# Mutating a minibinder against a cytochrome c biogenesis protein

The target is the cytochrome c-type biogenesis protein H Ig-like domain-containing protein from Neptuniibacter caesariensis.

Target sequence: MVTNVSIAEEQSSPVFQIGVTISNKLPTERFSQNWPVHVYLTSPGSKIPLSSKTTRLDQLPFKTTLTEKDNVLPMFTLKGHKELVLVVKISSSGDPHKTGSEDYRQVSPAFEISPNDKTSLSMTLSEQ

Starting binder sequence: VSLRQLRKQWNFLMSMLKHAESEADRREAINAILAKIAFVRRWMPRRRARRAAGLPPADDEEDN

Backbone model:
Amino acid sequence: MVTNVSIAEEQSSPVFQIGVTISNKLPTERFSQNWPVHVYLTSPGSKIPLSSKTTRLDQLPFKTTLTEKDNVLPMFTLKGHKELVLVVKISSSGDPHKTGSEDYRQVSPAFEISPNDKTSLSMTLSEQ
Amino acid sequence: VSLRQLRKQWNFLMSMLKHAESEADRREAINAILAKIAFVRRWMPRRRARRAAGLPPADDEEDN
Repeated sequence: MVTNVSIAEEQSSPVFQIGVTISNKLPTERFSQNWPVHVYLTSPGSKIPLSSKTTRLDQLPFKTTLTEKDNVLPMFTLKGHKELVLVVKISSSGDPHKTGSEDYRQVSPAFEISPNDKTSLSMTLSEQ
Repeated sequence: VSLRQLRKQWNFLMSMLKHAESEADRREAINAILAKIAFVRRWMPRRRARRAAGLPPADDEEDN
């Protein structure tokens, strides 16, 4: 049986409440405390960020709300996705696509979007 | 959307293409760039119509 995906999404603007903490087991000697930390939602397997905020390593723990107001690209929105992942990247360059040898990236398990509810997510950055 | 934001988004997409490490990542970057071009083509007439109607520009629409 095949179900049309278009039935699952209507008009809600999704809201994601995000918490990011850092484990004391993550070796911090390779990071600078002022390095940017990118916190963003994307679809599984995609390199295109949808909704994103940037903080600094010294501002963790970091709590934020991601909505359509935080979209990186206006043509790629949160609306219409069935599943997303949360990604946190510590980036020495500030460019999330550029890979430095000391950069760190962690990706959450995929989760389904609830169109009428706020979704709360937390991630503890730890050695992988 | 402002002209400054559009330039920032374009620079982001160019960086994505430049640092793509696989064929799949490269195709995704190219498709995103094409989607951006289509978006700008729809956006430019709306901005032009607003200016022709004498409406004030948004804060970020201060160039040309």

All structures and binding outcomes here come from computation, and none has been measured.

## Design 1: F12L, A32G, F39P

Problem: Could the binder mutations F12L, A32G and F39P strengthen binding?

Solution: No, predicted binding falls sharply. In the starting binder, F12 on helix 1 rests against target P49, V72, L73 and H97. On helix 2, A32 meets target F76, and F39 meets target P74 and M75. The variant has no reliable placement. Glycine and proline may destabilize helix 2, but their effects cannot be separated from that of F12L.

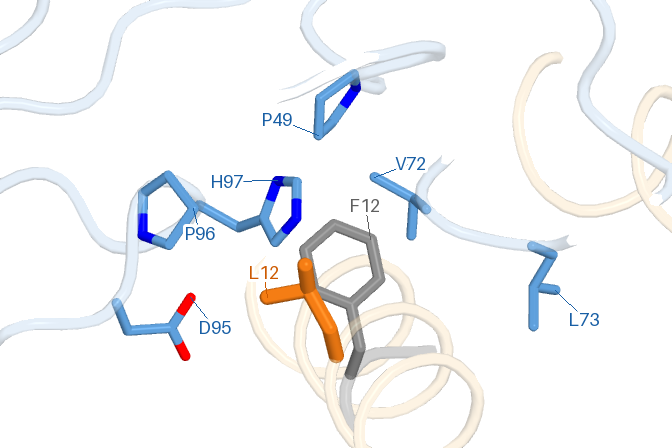
F12L beside target P49, V72, L73 and H97, with the old side chain in gray, the new one in orange and target residues in blue. Each close-up shows one of several predicted models, with close polar atoms joined by dashes; the discussion ignores those that don't recur across predictions.

## Design 2: Q9A, M16F, H19N

Problem: Can Q9A, M16F and H19N be regarded as beneficial?

Solution: No, they are predicted to be highly detrimental. All lie on helix 1, where Q9 originally contacts target L73 and P74, M16 contacts target K47, I48 and H97, and H19 contacts target H97 and K98. With no dependable model of the new complex, the cause stays open.

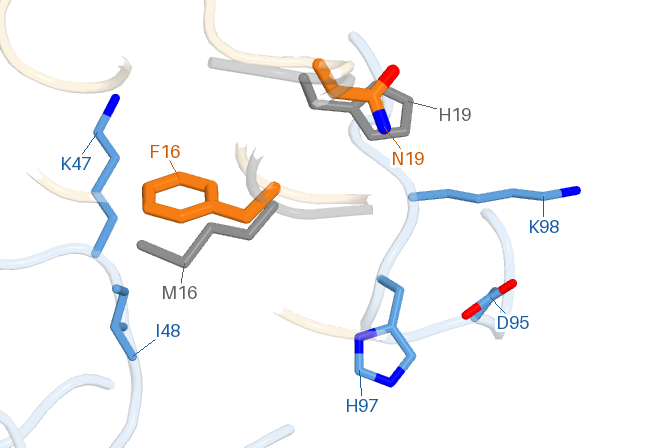
M16F and H19N near target K47, I48, H97 and K98.

## Design 3: Q5F, M16F

Problem: How do Q5F and M16F alter the interaction?

Solution: The modelled interaction is greatly diminished. Binder Q5, early in helix 1, has no stable partner, while M16 lays a flexible side chain against target K47, I48 and H97. With rings at both positions, the binder cannot be placed with confidence, and the old contacts do not explain why.

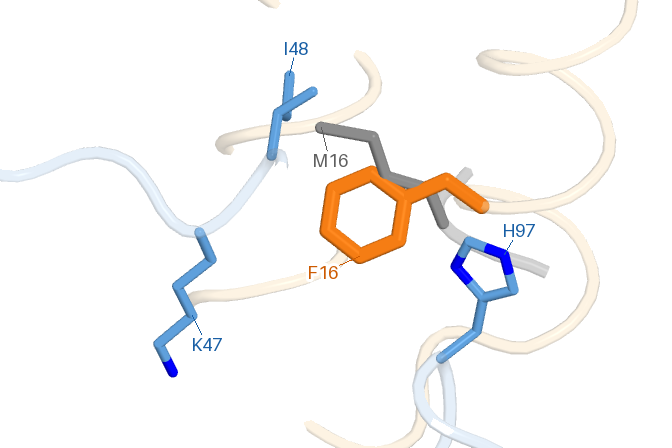
M16F with target K47, I48 and H97.

## Design 4: Q9L, F12L, E28K

Problem: Which way does binding move with Q9L, F12L and E28K?

Solution: Steeply downward, in the prediction. Binder Q9 and F12 both adjoin target L73. On helix 2, E28 hydrogen-bonds to target S46 and the backbone of target K47. A lysine side chain cannot accept hydrogen bonds and may repel K47, a plausible contribution, although the variant's bound arrangement is unresolved.

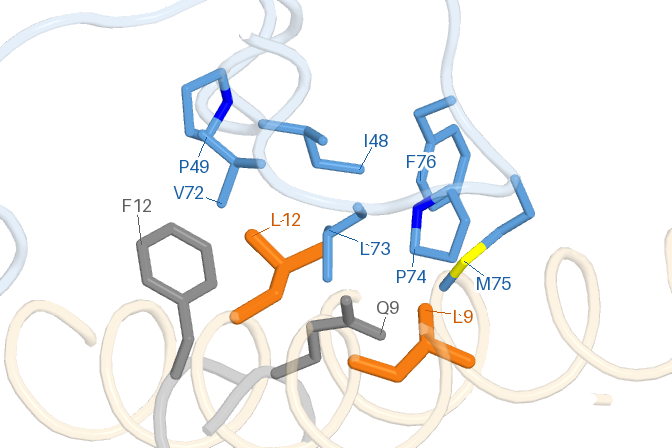
F12L and Q9L, overlaid on the earlier design's pose, near target P49, V72, L73 and P74.

## Design 5: A32M, K36L

Problem: Could A32M and K36L tighten the binder's hold?

Solution: No, binding is expected to be much weaker, and no trustworthy pose emerges. These helix 2 positions originally face target F76 and M75, respectively. Both replacements are hydrophobic, like those partners, but methionine may need more room than the alanine site offers.

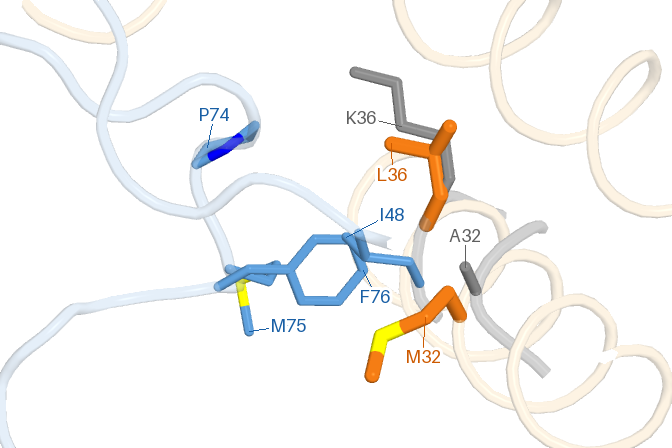
A32M and K36L beside target I48, P74, M75 and F76.

## Design 6: F12E, L13R

Problem: Do F12E and L13R help the binder engage the target?

Solution: No, they do severe harm to computed binding and leave the pose uncertain. Binder F12 and L13 both lean on target L73. Burying charged side chains against this nonpolar surface would probably be costly, since they must shed water to get there.

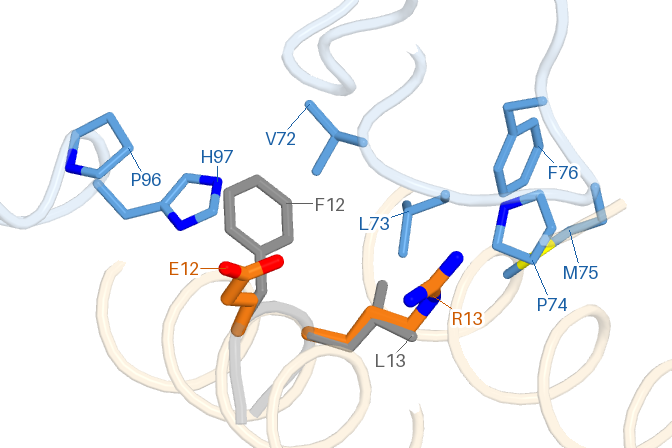
F12E and L13R, overlaid on the earlier design's pose, near target V72, L73 and H97.

## Design 7: L13I, A35G

Problem: What do L13I and A35G do to the interaction?

Solution: It is predicted to weaken greatly, with no convincing complex. Beforehand, binder L13 touches target L73, and A35 sits against target M75 and F76. The mutations look mild, but isoleucine and glycine each favor a helix less than the residue they replace, which may unsettle both helices.

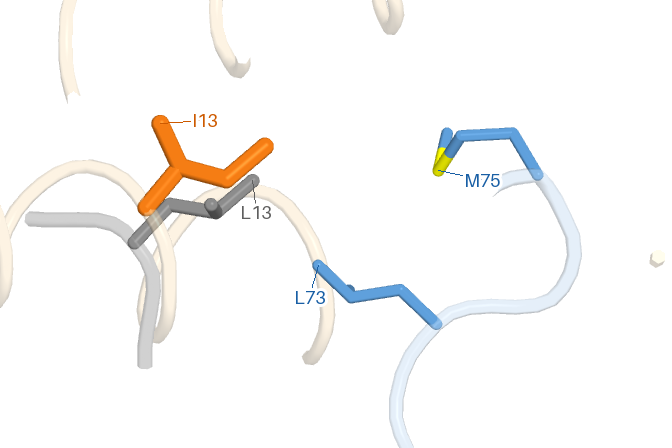
L13I with target L73 and M75.

## Design 8: L13Y, E28K

Problem: Does binding go up or down with L13Y and E28K?

Solution: Down: modelled binding deteriorates badly, and the binder's position is unclear. Tyrosine adds bulk where L13 meets target L73, while lysine removes the carboxylate that bonds to target S46 and K47. E28K has now appeared in two poor designs, though never alone.

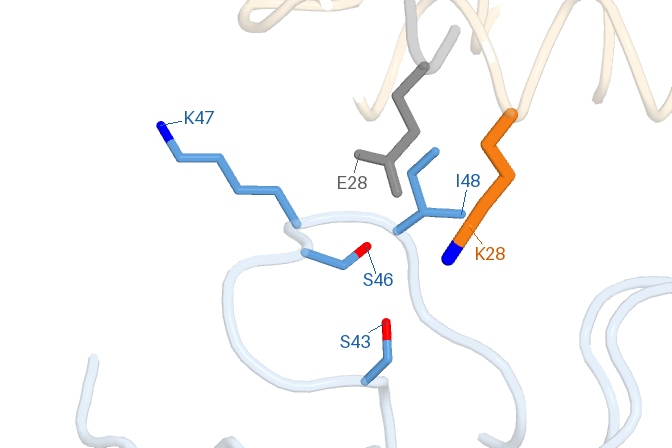
E28K beside target S43, S46, K47 and I48.

## Design 9: E21D, A32S

Problem: Could E21D and A32S boost affinity?

Solution: No, predicted affinity drops a long way. Binder E21, in the loop between the helices, only grazes target T99, while A32 lies against target F76. A polar hydroxyl may suit that ring poorly, but there is no credible new pose to check this against.

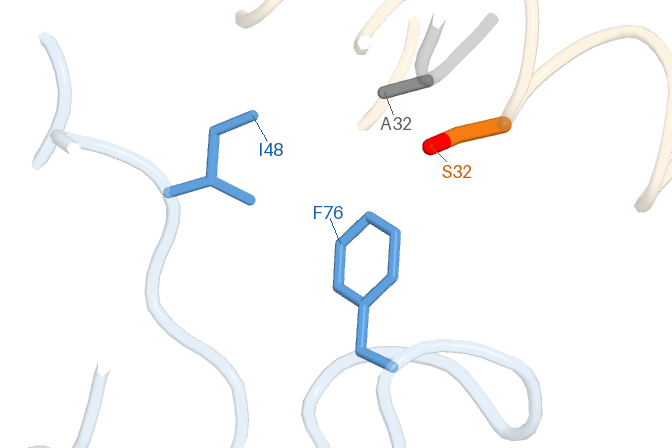
A32S with target I48 and F76.

## Design 10: H19Q, D25T

Problem: Can H19Q and D25T be counted as helpful?

Solution: No, they are strongly detrimental in the model, which settles on no clear complex. Binder H19 rests on target H97 and K98, and D25 on helix 2 forms a salt bridge with target K47. Losing the ring, the negative charge or both could account for the decline.

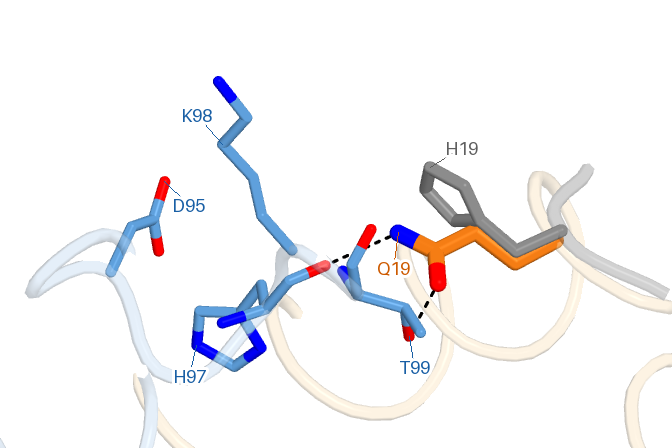
H19Q near target D95, H97, K98 and T99.

## Design 11: L3F, M16F, K36F

Problem: How do L3F, M16F and K36F affect the interaction?

Solution: The predicted interaction is enhanced, and this design replaces the start as the running best. Binder F16 keeps methionine's contacts with target K47, I48 and H97, and its backbone gains a hydrogen bond to H97. F36 extends lysine's contact with target M75 to P74, a nonpolar patch that plausibly suits a ring. Binder position 3 has no lasting contact before or after. M16F also occurs in designs 2 and 3, so the accompanying mutations evidently matter.

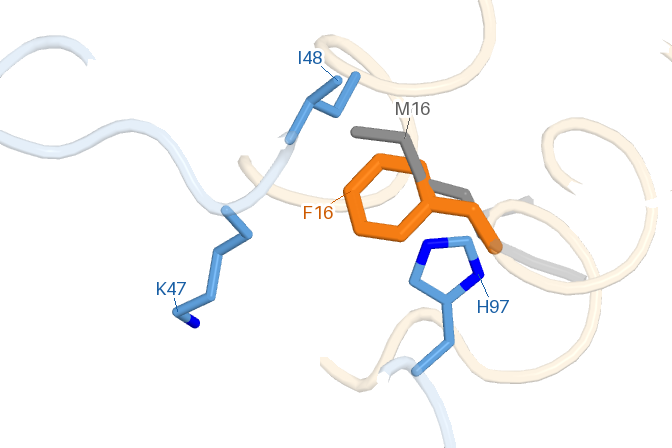
M16F beside target K47, I48 and H97.

## Design 12: F16Y, H19Q

Problem: In which direction do F16Y and H19Q shift binding?

Solution: Downward: computed binding is weaker than for the running best. Binder Y16 still meets target K47 and I48 but loses H97, and Q19 gives up histidine's hold on target H97 and K98. Both positions let go of H97, which suggests that contact with this ring is valuable.

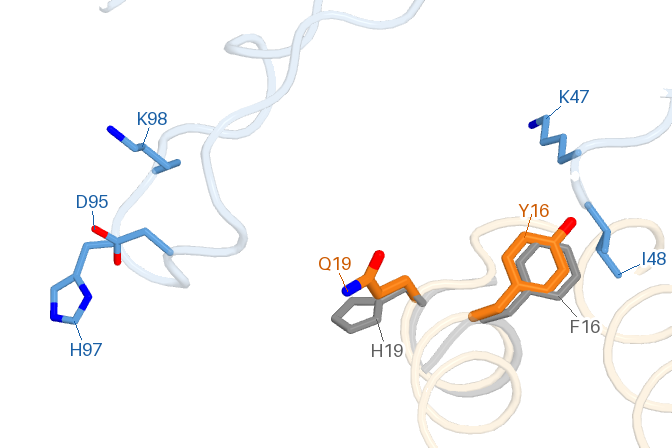
F16Y and H19Q with target K47, I48, H97 and K98.

## Design 13: S15E, F16P, E28M

Problem: Could S15E, F16P and E28M improve binding?

Solution: No, a large loss is predicted, without a reliable pose. Binder S15 hydrogen-bonds to target D95, which a glutamate might repel. Proline removes the F16 ring and may kink helix 1, while methionine cannot reproduce the hydrogen bonds from E28 to target S46 and K47.

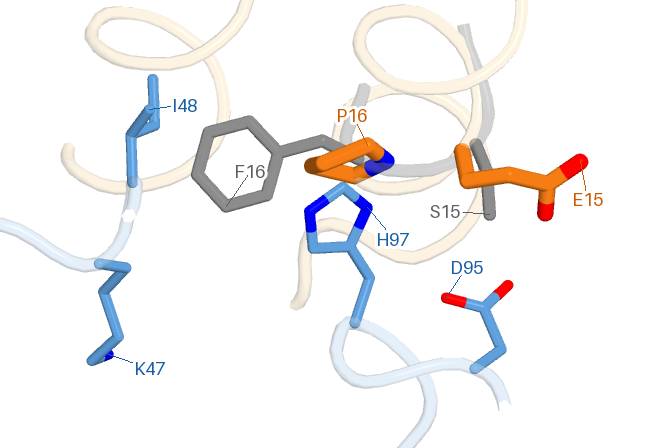
F16P and S15E, overlaid on the earlier design's pose, near target K47, I48, D95 and H97.

## Design 14: F16L, E21V, E28D

Problem: Are F16L, E21V and E28D beneficial for engaging the target?

Solution: No, they are detrimental to predicted binding. Binder L16 keeps target I48 but loses K47 and H97, and V21 drops the faint contact with target T99. D28 merely brushes target I48, without glutamate's hydrogen bonds, so reach may matter as well as charge. Binder F12, S15 and H19 also lose target H97, D95 and K98, respectively.

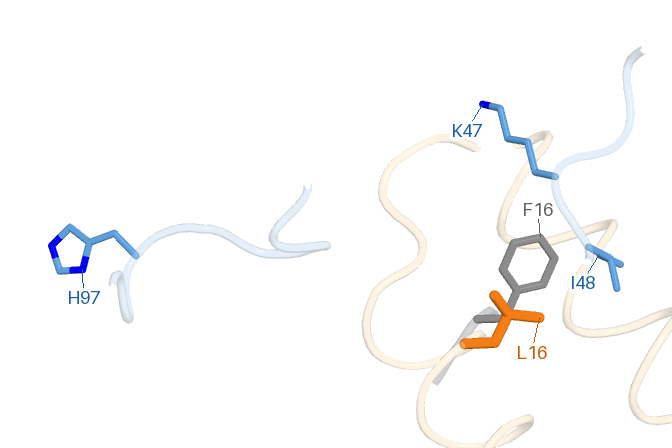
F16L with target K47, I48 and H97.

## Design 15: Q9S, P45K

Problem: How does the interaction respond to Q9S and P45K?

Solution: It is enhanced in the model, and both mutations join the running best. Binder Q9 hydrogen-bonds to the backbone of target V72 and contacts L73 and P74, whereas S9 only skims them. The bond from binder S15 to target D95 also disappears, so the contacts do not explain the gain. Binder position 45 has no consistent partner either way, though removing proline might steady helix 2.

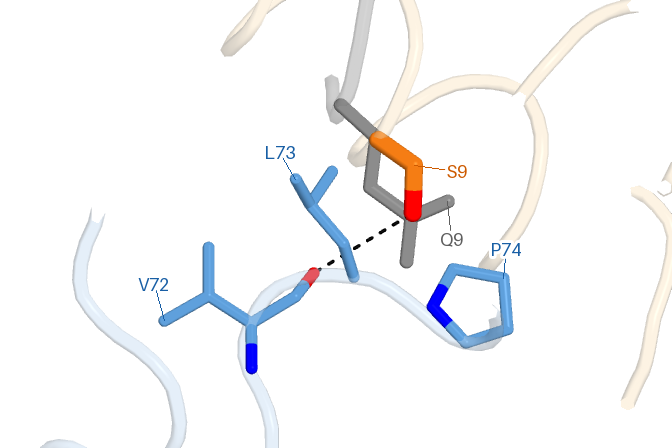
Q9S beside target V72, L73 and P74.

## Design 16: F12H, F16D

Problem: Which way do F12H and F16D move binding?

Solution: Far downward, by prediction, with no well-defined complex. In the running best, these binder phenylalanines together cover target K47, I48, P49, V72, L73 and H97. A polar ring and a short acid probably sacrifice too much hydrophobic contact at once.

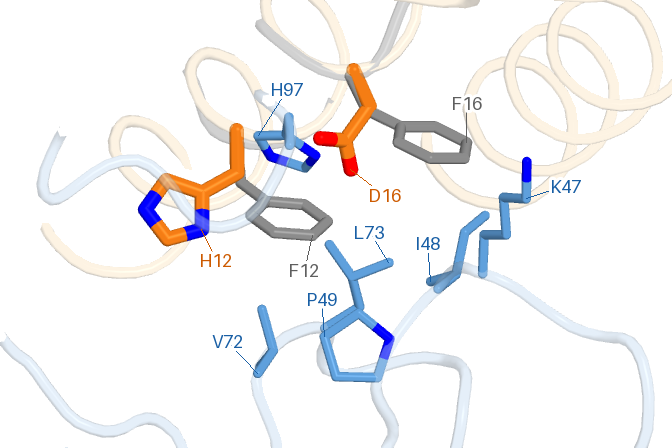
F12H and F16D, overlaid on the earlier design's pose, near target I48, P49, L73 and H97.

## Design 17: Q5F, F12S

Problem: Could Q5F and F12S raise affinity?

Solution: Yes, predicted affinity rises, making this the running best. Binder S12 retains only glancing contact with target V72 and H97, but F5 spreads across target N71, V72, L73 and P74, where glutamine had no firm hold. The new ring may compensate for the lost one, although Q5F brought no such result in the setting of design 3. Elsewhere, binder S15 regains its bond to target D95, binder E21 gains one to target T99, and binder D25 loses its packing against target K47.

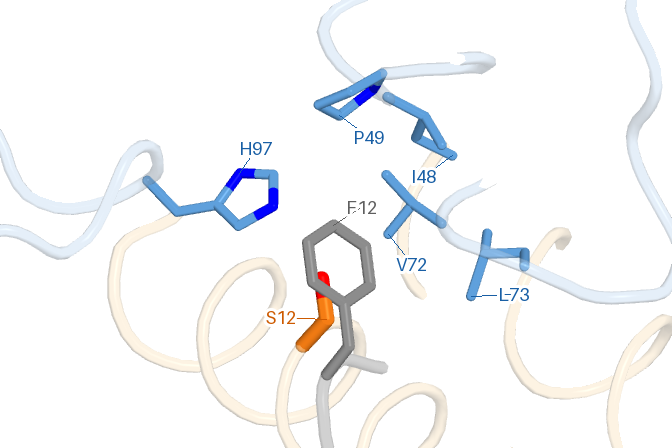
F12S with target P49, V72, L73 and H97.

## Design 18: S15P, F39I

Problem: Can S15P and F39I be considered favorable?

Solution: No, they are highly detrimental to modelled binding, and the pose shifts. Binder position 15 trades its hydrogen bond to target D95 for contact with target H38. I39 keeps target P74 and M75 and adds L73, but binder F5 and L13 both lose L73. A proline distorting helix 1 could explain the slip.

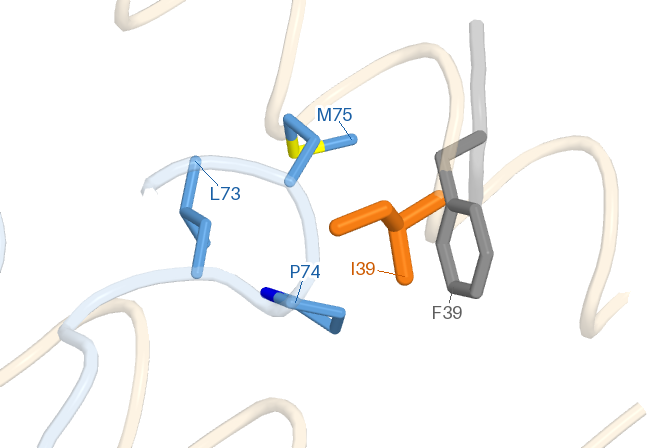
F39I near target L73, P74 and M75, with the old binder overlaid on the new pose.

## Design 19: F16D, E28Y

Problem: How do F16D and E28Y change the interaction?

Solution: The predicted interaction is much diminished, and the binder sits differently. D16 hydrogen-bonds to target S46 in place of the ring's contacts with K47, I48 and H97. Binder position 28 leaves the target's S46 loop, with tyrosine bonding to target T77 and H81. These new bonds apparently cannot make up for what is lost.

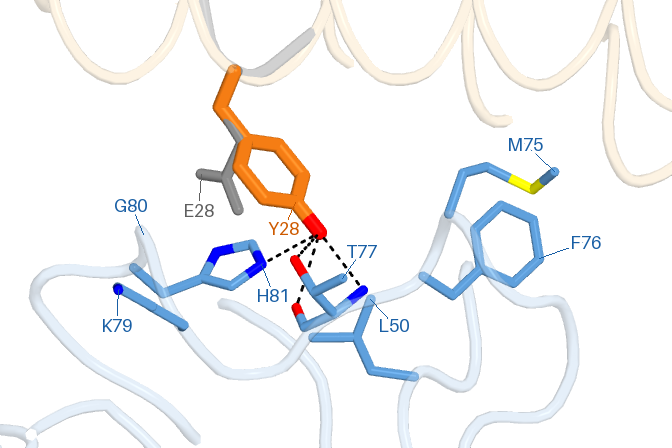
E28Y near target T77, G80 and H81, with the old binder overlaid on the new pose.

## What the target wants

The best design overall is design 17, which carries L3F, Q5F, Q9S, F12S, M16F, K36F and P45K. It is predicted to bind far better than the start, and its interface is modelled with confidence.

Final binder sequence: VSFRFLRKSWNSLMSFLKHAESEADRREAINAILAFIAFVRRWMKRRRARRAAGLPPADDEEDN

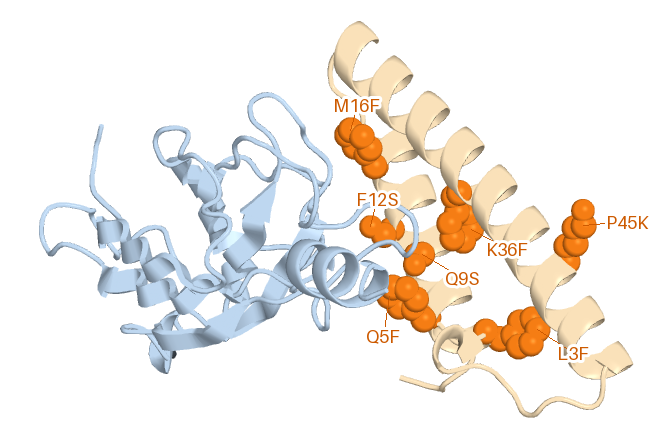
The final complex, with the target in pale blue, the binder in pale orange and side chains that differ from the start as orange spheres.

The predictions favor hydrophobic cover for the target loop from N71 to F76. Binder F5, L13, F36 and F39 provide the large side chains, while small A32 and A35 fit against target F76. Serine is accepted at binder positions 9 and 12 in this setting, and in the final model S9 hydrogen-bonds to the backbone of target V72.

Around target K47, I48, H97 and K98, they favor phenylalanine at binder position 16 and histidine at 19. Polar contacts complete the site: binder E28 bonds to target S46 and the K47 backbone, D25 pairs with the charge of target K47, S15 bonds to target D95, and E21 to target T99.

The predictions disfavor designs that put proline or glycine into the helices, place charges at binder positions 12, 13 or 16, or replace H19, E28 or A32. Every design changes several residues together, so these preferences are inferred from combinations.